Designing a minibinder against ACR, COG1399

This site asked a binder to handle two kinds of chemistry at once. The target, ACR (COG1399) from Prevotellaceae, offered helices bearing leucine, isoleucine and tryptophan, along with a region rich in aspartate and glutamate. Nonpolar side chains benefit from being hidden from water, whereas carboxylates are costly to bury without a polar partner.

Target sequence, possibly one domain of the protein: MRDLKPFKIDLKALTDQVATYEFKLDDAYFEAIEAPDIQKGNLSVALSIRRIAGSFELSFHIQGFVIVTCDLCLDEMQQPIDTENKLMAKFGEEYSDDDDLIVVPEREGVLDISWFIYEFIDLSVPIKHVHAPGKCNAEMTKKLQELSATRSSLEDGEEAVNPRWAGLEKLKTIIKD

Starting binder sequence: NSEEFLRELIELYEIFKKRGLLNNPEYAEEFLRSHKYALQQPDINPEARKIIRKQYRELFRKYGSRGYKWQNEQKELAQ

Computed backbone of the complex, before any changes:
Amino acid sequence: MRDLKPFKIDLKALTDQVATYEFKLDDAYFEAIEAPDIQKGNLSVALSIRRIAGSFELSFHIQGFVIVTCDLCLDEMQQPIDTENKLMAKFGEEYSDDDDLIVVPEREGVLDISWFIYEFIDLSVPIKHVHAPGKCNAEMTKKLQELSATRSSLEDGEEAVNPRWAGLEKLKTIIKD
Amino acid sequence: NSEEFLRELIELYEIFKKRGLLNNPEYAEEFLRSHKYALQQPDINPEARKIIRKQYRELFRKYGSRGYKWQNEQKELAQ
Repeated sequence: MRDLKPFKIDLKALTDQVATYEFKLDDAYFEAIEAPDIQKGNLSVALSIRRIAGSFELSFHIQGFVIVTCDLCLDEMQQPIDTENKLMAKFGEEYSDDDDLIVVPEREGVLDISWFIYEFIDLSVPIKHVHAPGKCNAEMTKKLQELSATRSSLEDGEEAVNPRWAGLEKLKTIIKD
Repeated sequence: NSEEFLRELIELYEIFKKRGLLNNPEYAEEFLRSHKYALQQPDINPEARKIIRKQYRELFRKYGSRGYKWQNEQKELAQ
């Protein structure tokens, strides 16, 4: 199992006004955090931590790609990632990330950034992700077109629903019972 | 319309949470996908975005099998 210790930043040990880190993420990273959705990729993370008025500003720049399912052909595709994100952190009594400011217990002073990195990656994947024109798996595309035509013939007139939102309607039916 | 979607998402999440249904990984994953979609919208109400972001982080940390593991690890670091 991949070691996540490098993602545990000792904020108490930072003495410079700015500290910099670099991480390489591959499939082992996603396996180690037991990622719920994205499980493969190759990315670089540049992290800069700047001390500001008794707090820390963590600036992330994440570049590379992840593997996702093409929304048209359902085959795997590389999704380019290039995103910038910031976190603010300060010392306090109890860990908190319920607000815009992360509170880290002063006793230990360690912030684990591994899941924040996953969050930033996950949120940077476009709502609709498809292969470049002409790059979809032709055999998968044909198979899916055949299934869609058959379903349309049987179900007649289905509203075009964004697949990402279809889950909400399903969840609504669960609470009506 | 996206404002109705956001309101429904926020309310439905809180109902599932109150009823203990978020412990079911399939439901937690469905919410995760919907919250992700909402957070990617560029012009959503800032107050709704803040609530949905908090719910999204809660899904990772507290619910589903992976969320439980992450929360225990953070708790150990804080102790």

All structures and effects described here were computed, and none was measured. In the starting model, the binder's first helix and the beginning of its second lay against target W165, L168, L171, I174 and I175. Its third helix ran past the target's acidic loop, D97 to D100, and the helix carrying E119 and D122. Each trial altered the current lead, meaning the best binder so far, and was compared with it.

1. The first substitution was F to W at position 60, in the third helix, where phenylalanine had rested against target P36, W115 and Y118. The variant's predicted grip on the target neither tightened nor loosened, and the starting design remained the current lead. Tryptophan still met target P36 and W115 but lost Y118, so the larger ring apparently offered no advantage.

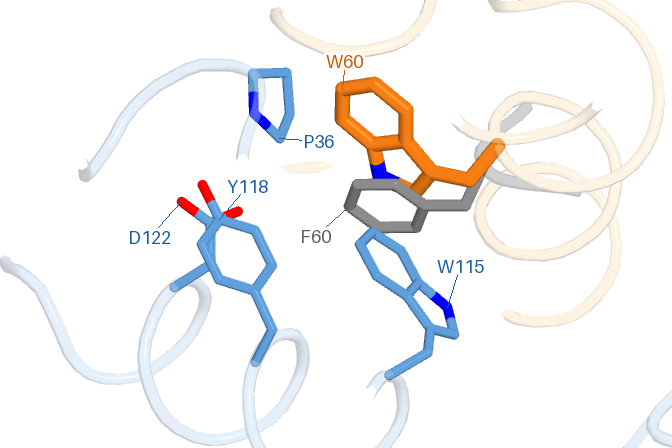
F to W at binder position 60, with the old side chain gray, the new one orange, and target P36, W115, Y118 and D122 blue. Each close-up shows one of several predicted models, with close polar atoms joined by dashes; the text goes by what most predictions agree on, which may be fewer bonds.

2. The same phenylalanine, with the same neighbors, was next changed from F to N at position 60. With this substitution the modelled interaction was reinforced, and the variant became the current lead. Asparagine kept only the contact with target P36. A large aromatic group was evidently unnecessary here, although the reduced packing did not explain why a small amide did better.

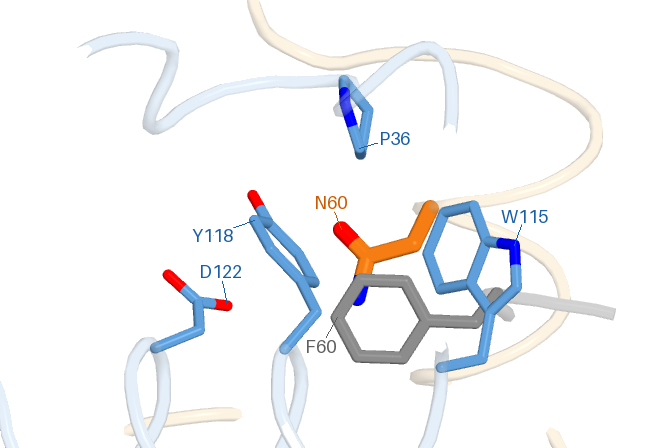
F to N at binder position 60, beside target P36, W115, Y118 and D122.

3. This trial combined E to N at position 8, K to H at position 36 and R to V at position 49, one in each helix. The old residues had formed salt bridges with target K172, D122 and D100, respectively, although binder E8 also sat near the like charge of target E169. Swapped into the current lead, the set impaired predicted binding and was dropped. All three bridges vanished, as did one between binder R53 and target D100, while the histidine hydrogen-bonded to the backbone of target L123 and V125. Lost charge pairing probably outweighed those new bonds, but no single substitution could be blamed.

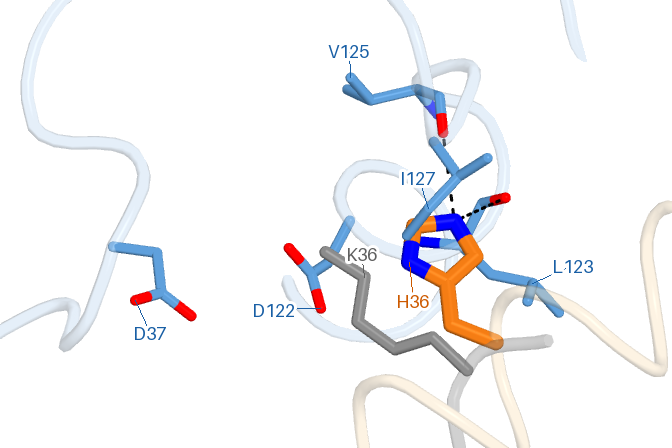
K to H at binder position 36, with target D37, D122, L123, V125 and I127.

4. E to D at position 30 shortened an acidic side chain in the second helix that had leaned on target L171. Under this substitution the computed interface became neither stronger nor weaker, so glutamate stayed. Aspartate preserved that contact, and both it and binder E26 formed salt bridges with target K170. Such pairs may gain little when water already solvates the charges well.

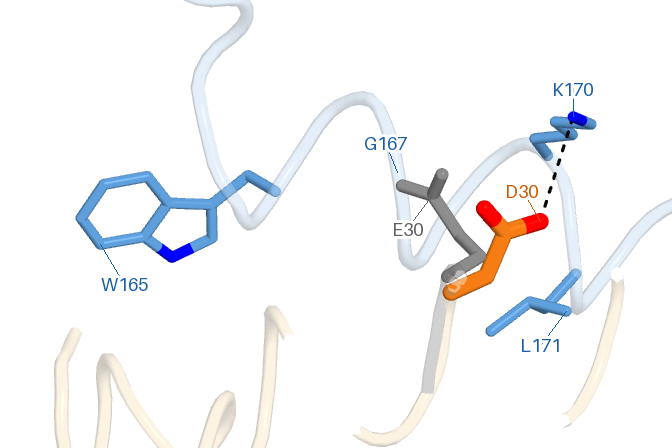
E to D at binder position 30, near target W165, G167, K170 and L171.

5. R to M at position 33 came with S to L at position 34, both in the second helix. The arginine had lain against target W165, and the serine had grazed target W165 and L168. The variant's predicted grip was essentially unchanged, and the current lead stood. Methionine only brushed target I127, whereas leucine settled against target R164, G167 and L168. The substitutions may have offset each other, or each may have mattered little.

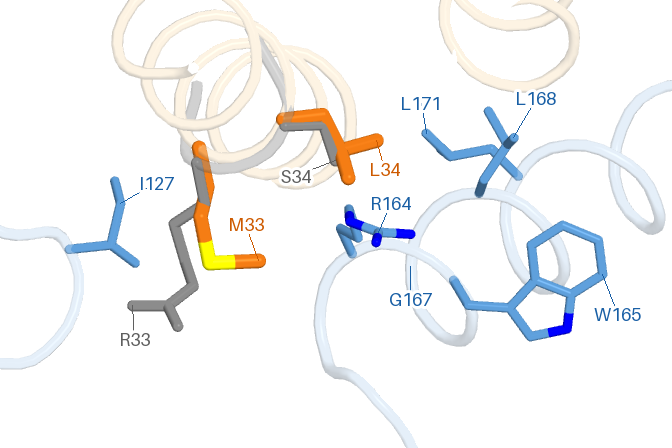
R to M at binder position 33 and S to L at position 34, with target I127, R164, W165, G167, L168 and L171.

6. Y to V at position 56 replaced a third-helix tyrosine that had covered target E119 and L123 and hydrogen-bonded to D122. The modelled interaction was severely undermined, and the variant was set aside. Valine touched only target L123. Nearby, binder R57 lost its packing and salt bridge with target E119, and binder L39 lost target L123. Valine branches close to the backbone and suits helices poorly, so it may have disturbed how these neighbors met the target.

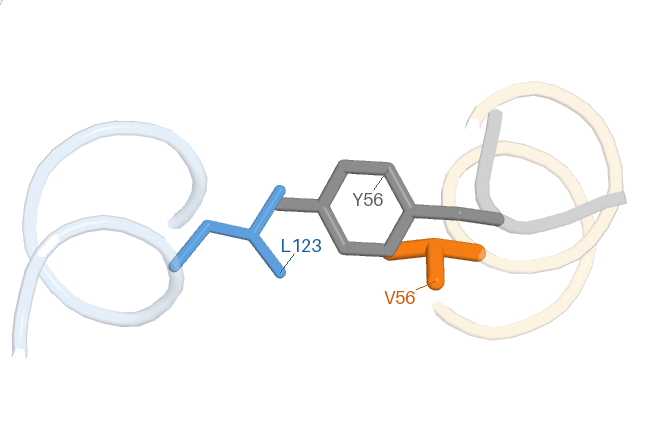
Y to V at binder position 56, beside target L123, with the old binder overlaid on the new pose.

7. Y to N at position 56 put an amide in place of that same tyrosine, the partner of target E119, D122 and L123. Swapped into the current lead, it did not appreciably alter predicted binding, and tyrosine was retained. Asparagine made no lasting target contact, but binder R57 kept its bridge and binder K36 gained hydrogen bonds to the backbone of target D122 and V125. The tyrosine's contacts thus seemed dispensable, suggesting that the previous penalty came from introducing valine.

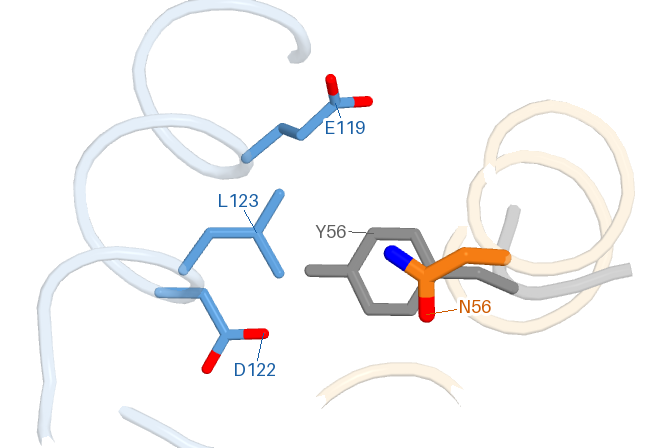
Y to N at binder position 56, with target E119, D122 and L123.

8. R to E at position 57 reversed a charge in the third helix. Arginine had contacted target D97, F116 and E119, hydrogen-bonding to the backbone of the first and forming a salt bridge with the last. Under this reversal the predicted interface became weaker, so arginine stayed. Glutamate sat close to target E119, and a new hydrogen bond from binder N60 to that residue did not compensate. Replacing attraction with repulsion was the likely cause.

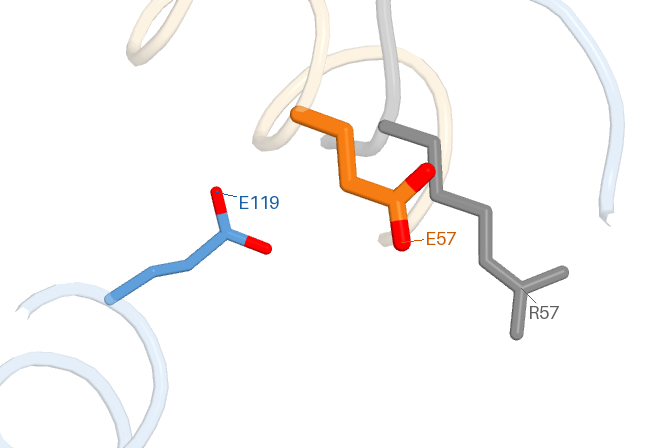
R to E at binder position 57, near target E119, with the old binder superimposed on the new pose.

9. This trial joined S to E at position 34, R to L at position 53 and R to K at position 66. Binder R53 had bonded to the backbone of target D99 and paired with target D100. The serine had skimmed target W165 and L168, and the other arginine had just reached target P36. The computed grip was neither tighter nor looser, and the set was not kept. Glutamate met target G167, leucine met target D99, and lysine lay along target E34, A35 and P36. The bridge from position 53 appeared expendable, though the other substitutions could have masked a cost.

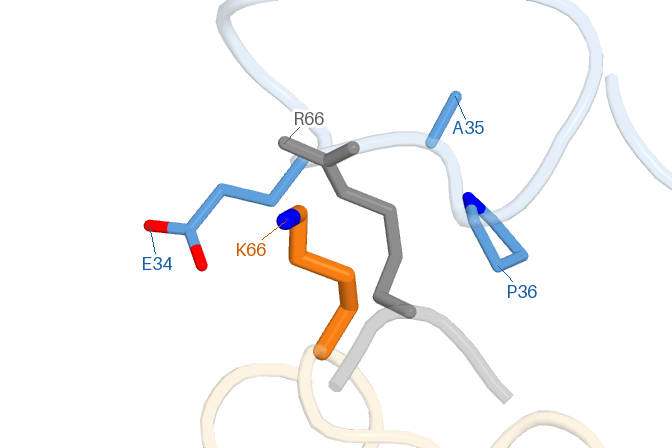
R to K at binder position 66, with target E34, A35 and P36 and the old binder laid over the new pose.

10. E to Y at position 29 replaced a second-helix glutamate that had no consistent partner on the target. Owing to this substitution, the predicted interaction was reinforced, giving a new current lead. Tyrosine had no consistent partner either, while binder F5 gained target R164 and binder L12 lost target L171. These contacts did not explain the result, but removing a negative charge may have eased the approach to an acidic target.

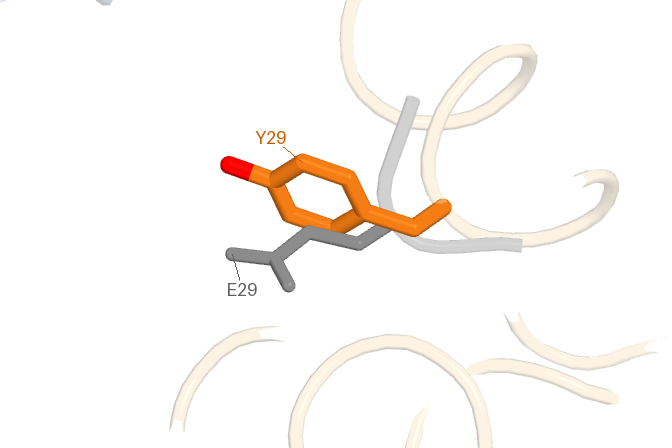
E to Y at binder position 29, with no target residue near enough to be drawn.

11. F to V at position 5 and E to F at position 8, in the first helix, accompanied R to N at position 57. The phenylalanine had nestled against target R164, W165 and L168, and the glutamate had paired with target K172. The arginine had engaged target F116, E119 and the backbone of D97 and D99. Placed in the current lead, the substitutions impaired modelled binding and were discarded. The binder shifted: valine kept only target W165, the new phenylalanine met target L168 and K172, and asparagine scarcely reached target D100 and E119. Losing the arginine plausibly contributed, as in trial 8, but its share could not be separated.

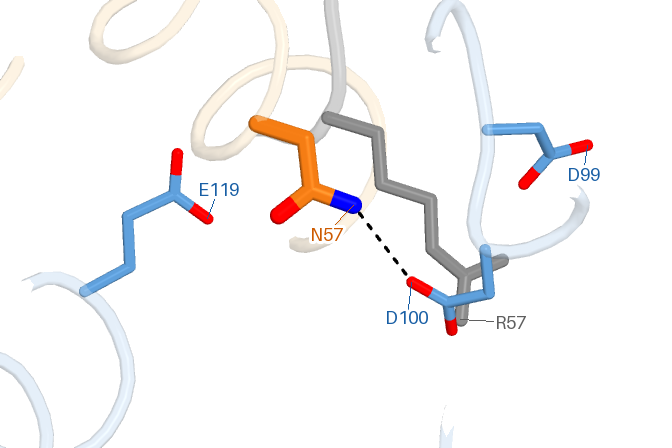
R to N at binder position 57, near target D99, D100 and E119, with the old binder overlaid on the new pose.

12. N to L at position 1 was paired with Y to D at position 27. The terminal asparagine had lightly touched target W165, and the second-helix tyrosine had rested on target I174. Under this pair the computed interface became weaker, and neither substitution was carried forward. Neither new residue held a target contact. Trading an aromatic ring for a charge beside a nonpolar patch was a plausible cause, although it was not tested alone.

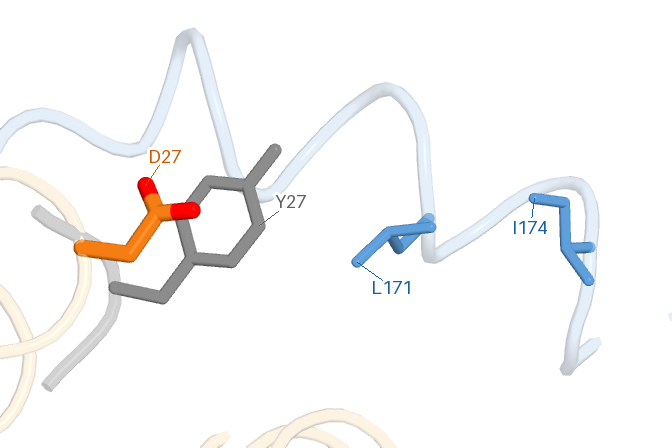
Y to D at binder position 27, beside target L171 and I174.

13. S to L at position 34 was now tried alone, at a serine that had no stable target contact in the current lead. The predicted grip neither tightened nor loosened, so serine remained. Leucine reached target L168, while binder F5 lost target R164. Together with trials 5 and 9, this suggested a tolerant position where extra packing brought little.

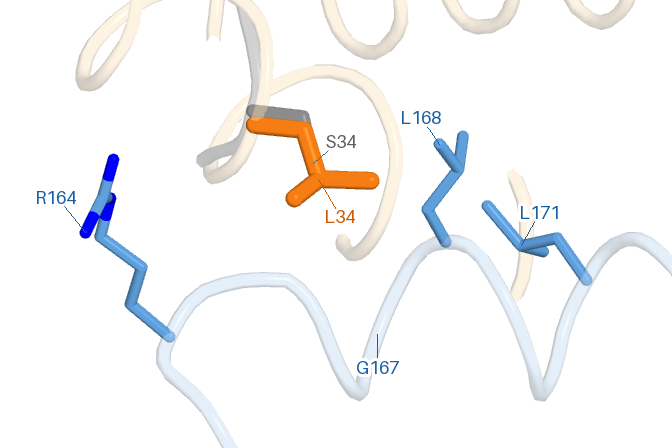
S to L at binder position 34, with target R164, G167, L168 and L171.

14. R to M at position 33 returned, this time with G to L at position 64 in the third helix. The arginine had made only glancing contact with target I127 and P163, as had the glycine with target P36. With both substitutions the modelled interaction was reinforced, and the variant became the current lead. Leucine pressed against target P36, methionine brushed target D37, I127 and R164, and binder E4 and E8 gained contact with target W165. Added nonpolar packing or a steadier helix may have helped, but the gain belonged to the pair.

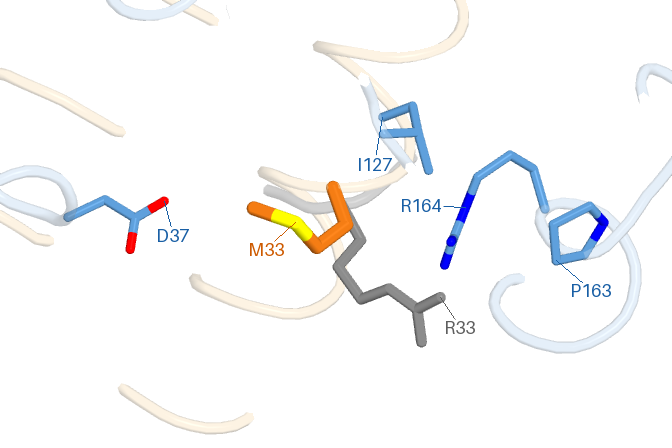
R to M at binder position 33, near target D37, I127, P163 and R164.

15. R to L at position 53, L to G at position 64 and G to I at position 67 all fell in the third helix. The arginine had paired with target D100, the leucine had lain on target P36, and the glycine had lacked a regular partner. Swapped into the current lead, the set boosted predicted binding and was kept. Binder L53 met target D99, and binder I67 took over contact with target P36, which the restored glycine only grazed. Binder L32 also reached that proline, while binder N60 traded it for target Y118. Better coverage of the proline was a possible reason, though none of the substitutions was isolated.

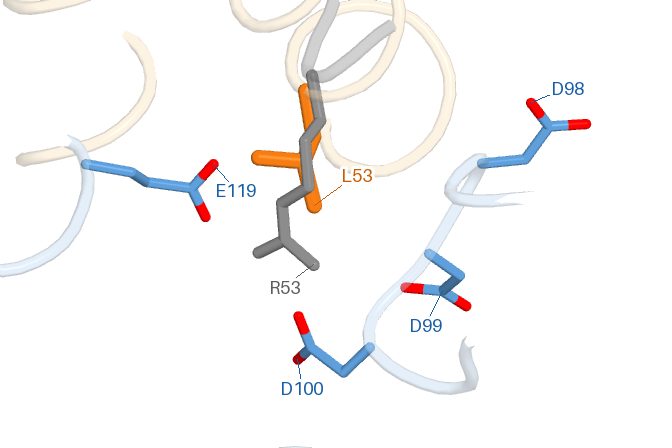
R to L at binder position 53, with target D98, D99, D100 and E119.

The variant from trial 15 was the best overall, with a confidently modelled interface and far better predicted binding than the start. It carried E to Y at position 29, R to M at position 33, R to L at position 53, F to N at position 60 and G to I at position 67.

Final binder sequence: NSEEFLRELIELYEIFKKRGLLNNPEYAYEFLMSHKYALQQPDINPEARKIILKQYRELNRKYGSRIYKWQNEQKELAQ

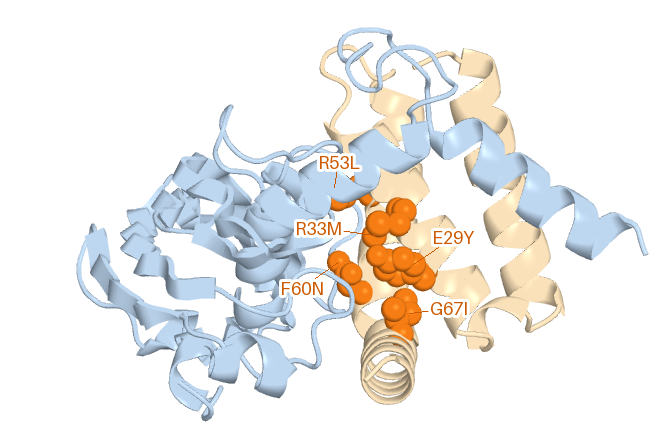
The whole final complex, with the target pale blue, the binder pale orange and the side chains that differ from the start as orange spheres.

The predictions favored a binder that matched each part of the site with its own chemistry. Nonpolar and aromatic side chains at binder F5, L9, L12, I15, F16, Y27 and F31 covered the target's patch from W165 to I175, although most were never varied. Across the acidic region, the clearest preference was for arginine at binder position 57, paired with target E119. Binder K36, R49, K54 and R61 supplied further salt bridges, while position 53 accepted leucine. Around target P36 and D37, the best design used uncharged residues at binder Y29, L32, M33 and I67, and asparagine was favored over either aromatic residue tried at position 60.

The predictions disfavored a negative charge at binder position 57 and, most strongly, valine at position 56, where tyrosine and asparagine were both acceptable. On the less certain evidence of combined substitutions, they also argued against removing several salt bridges at once, shrinking binder F5, or placing aspartate at position 27 beside the target's nonpolar patch.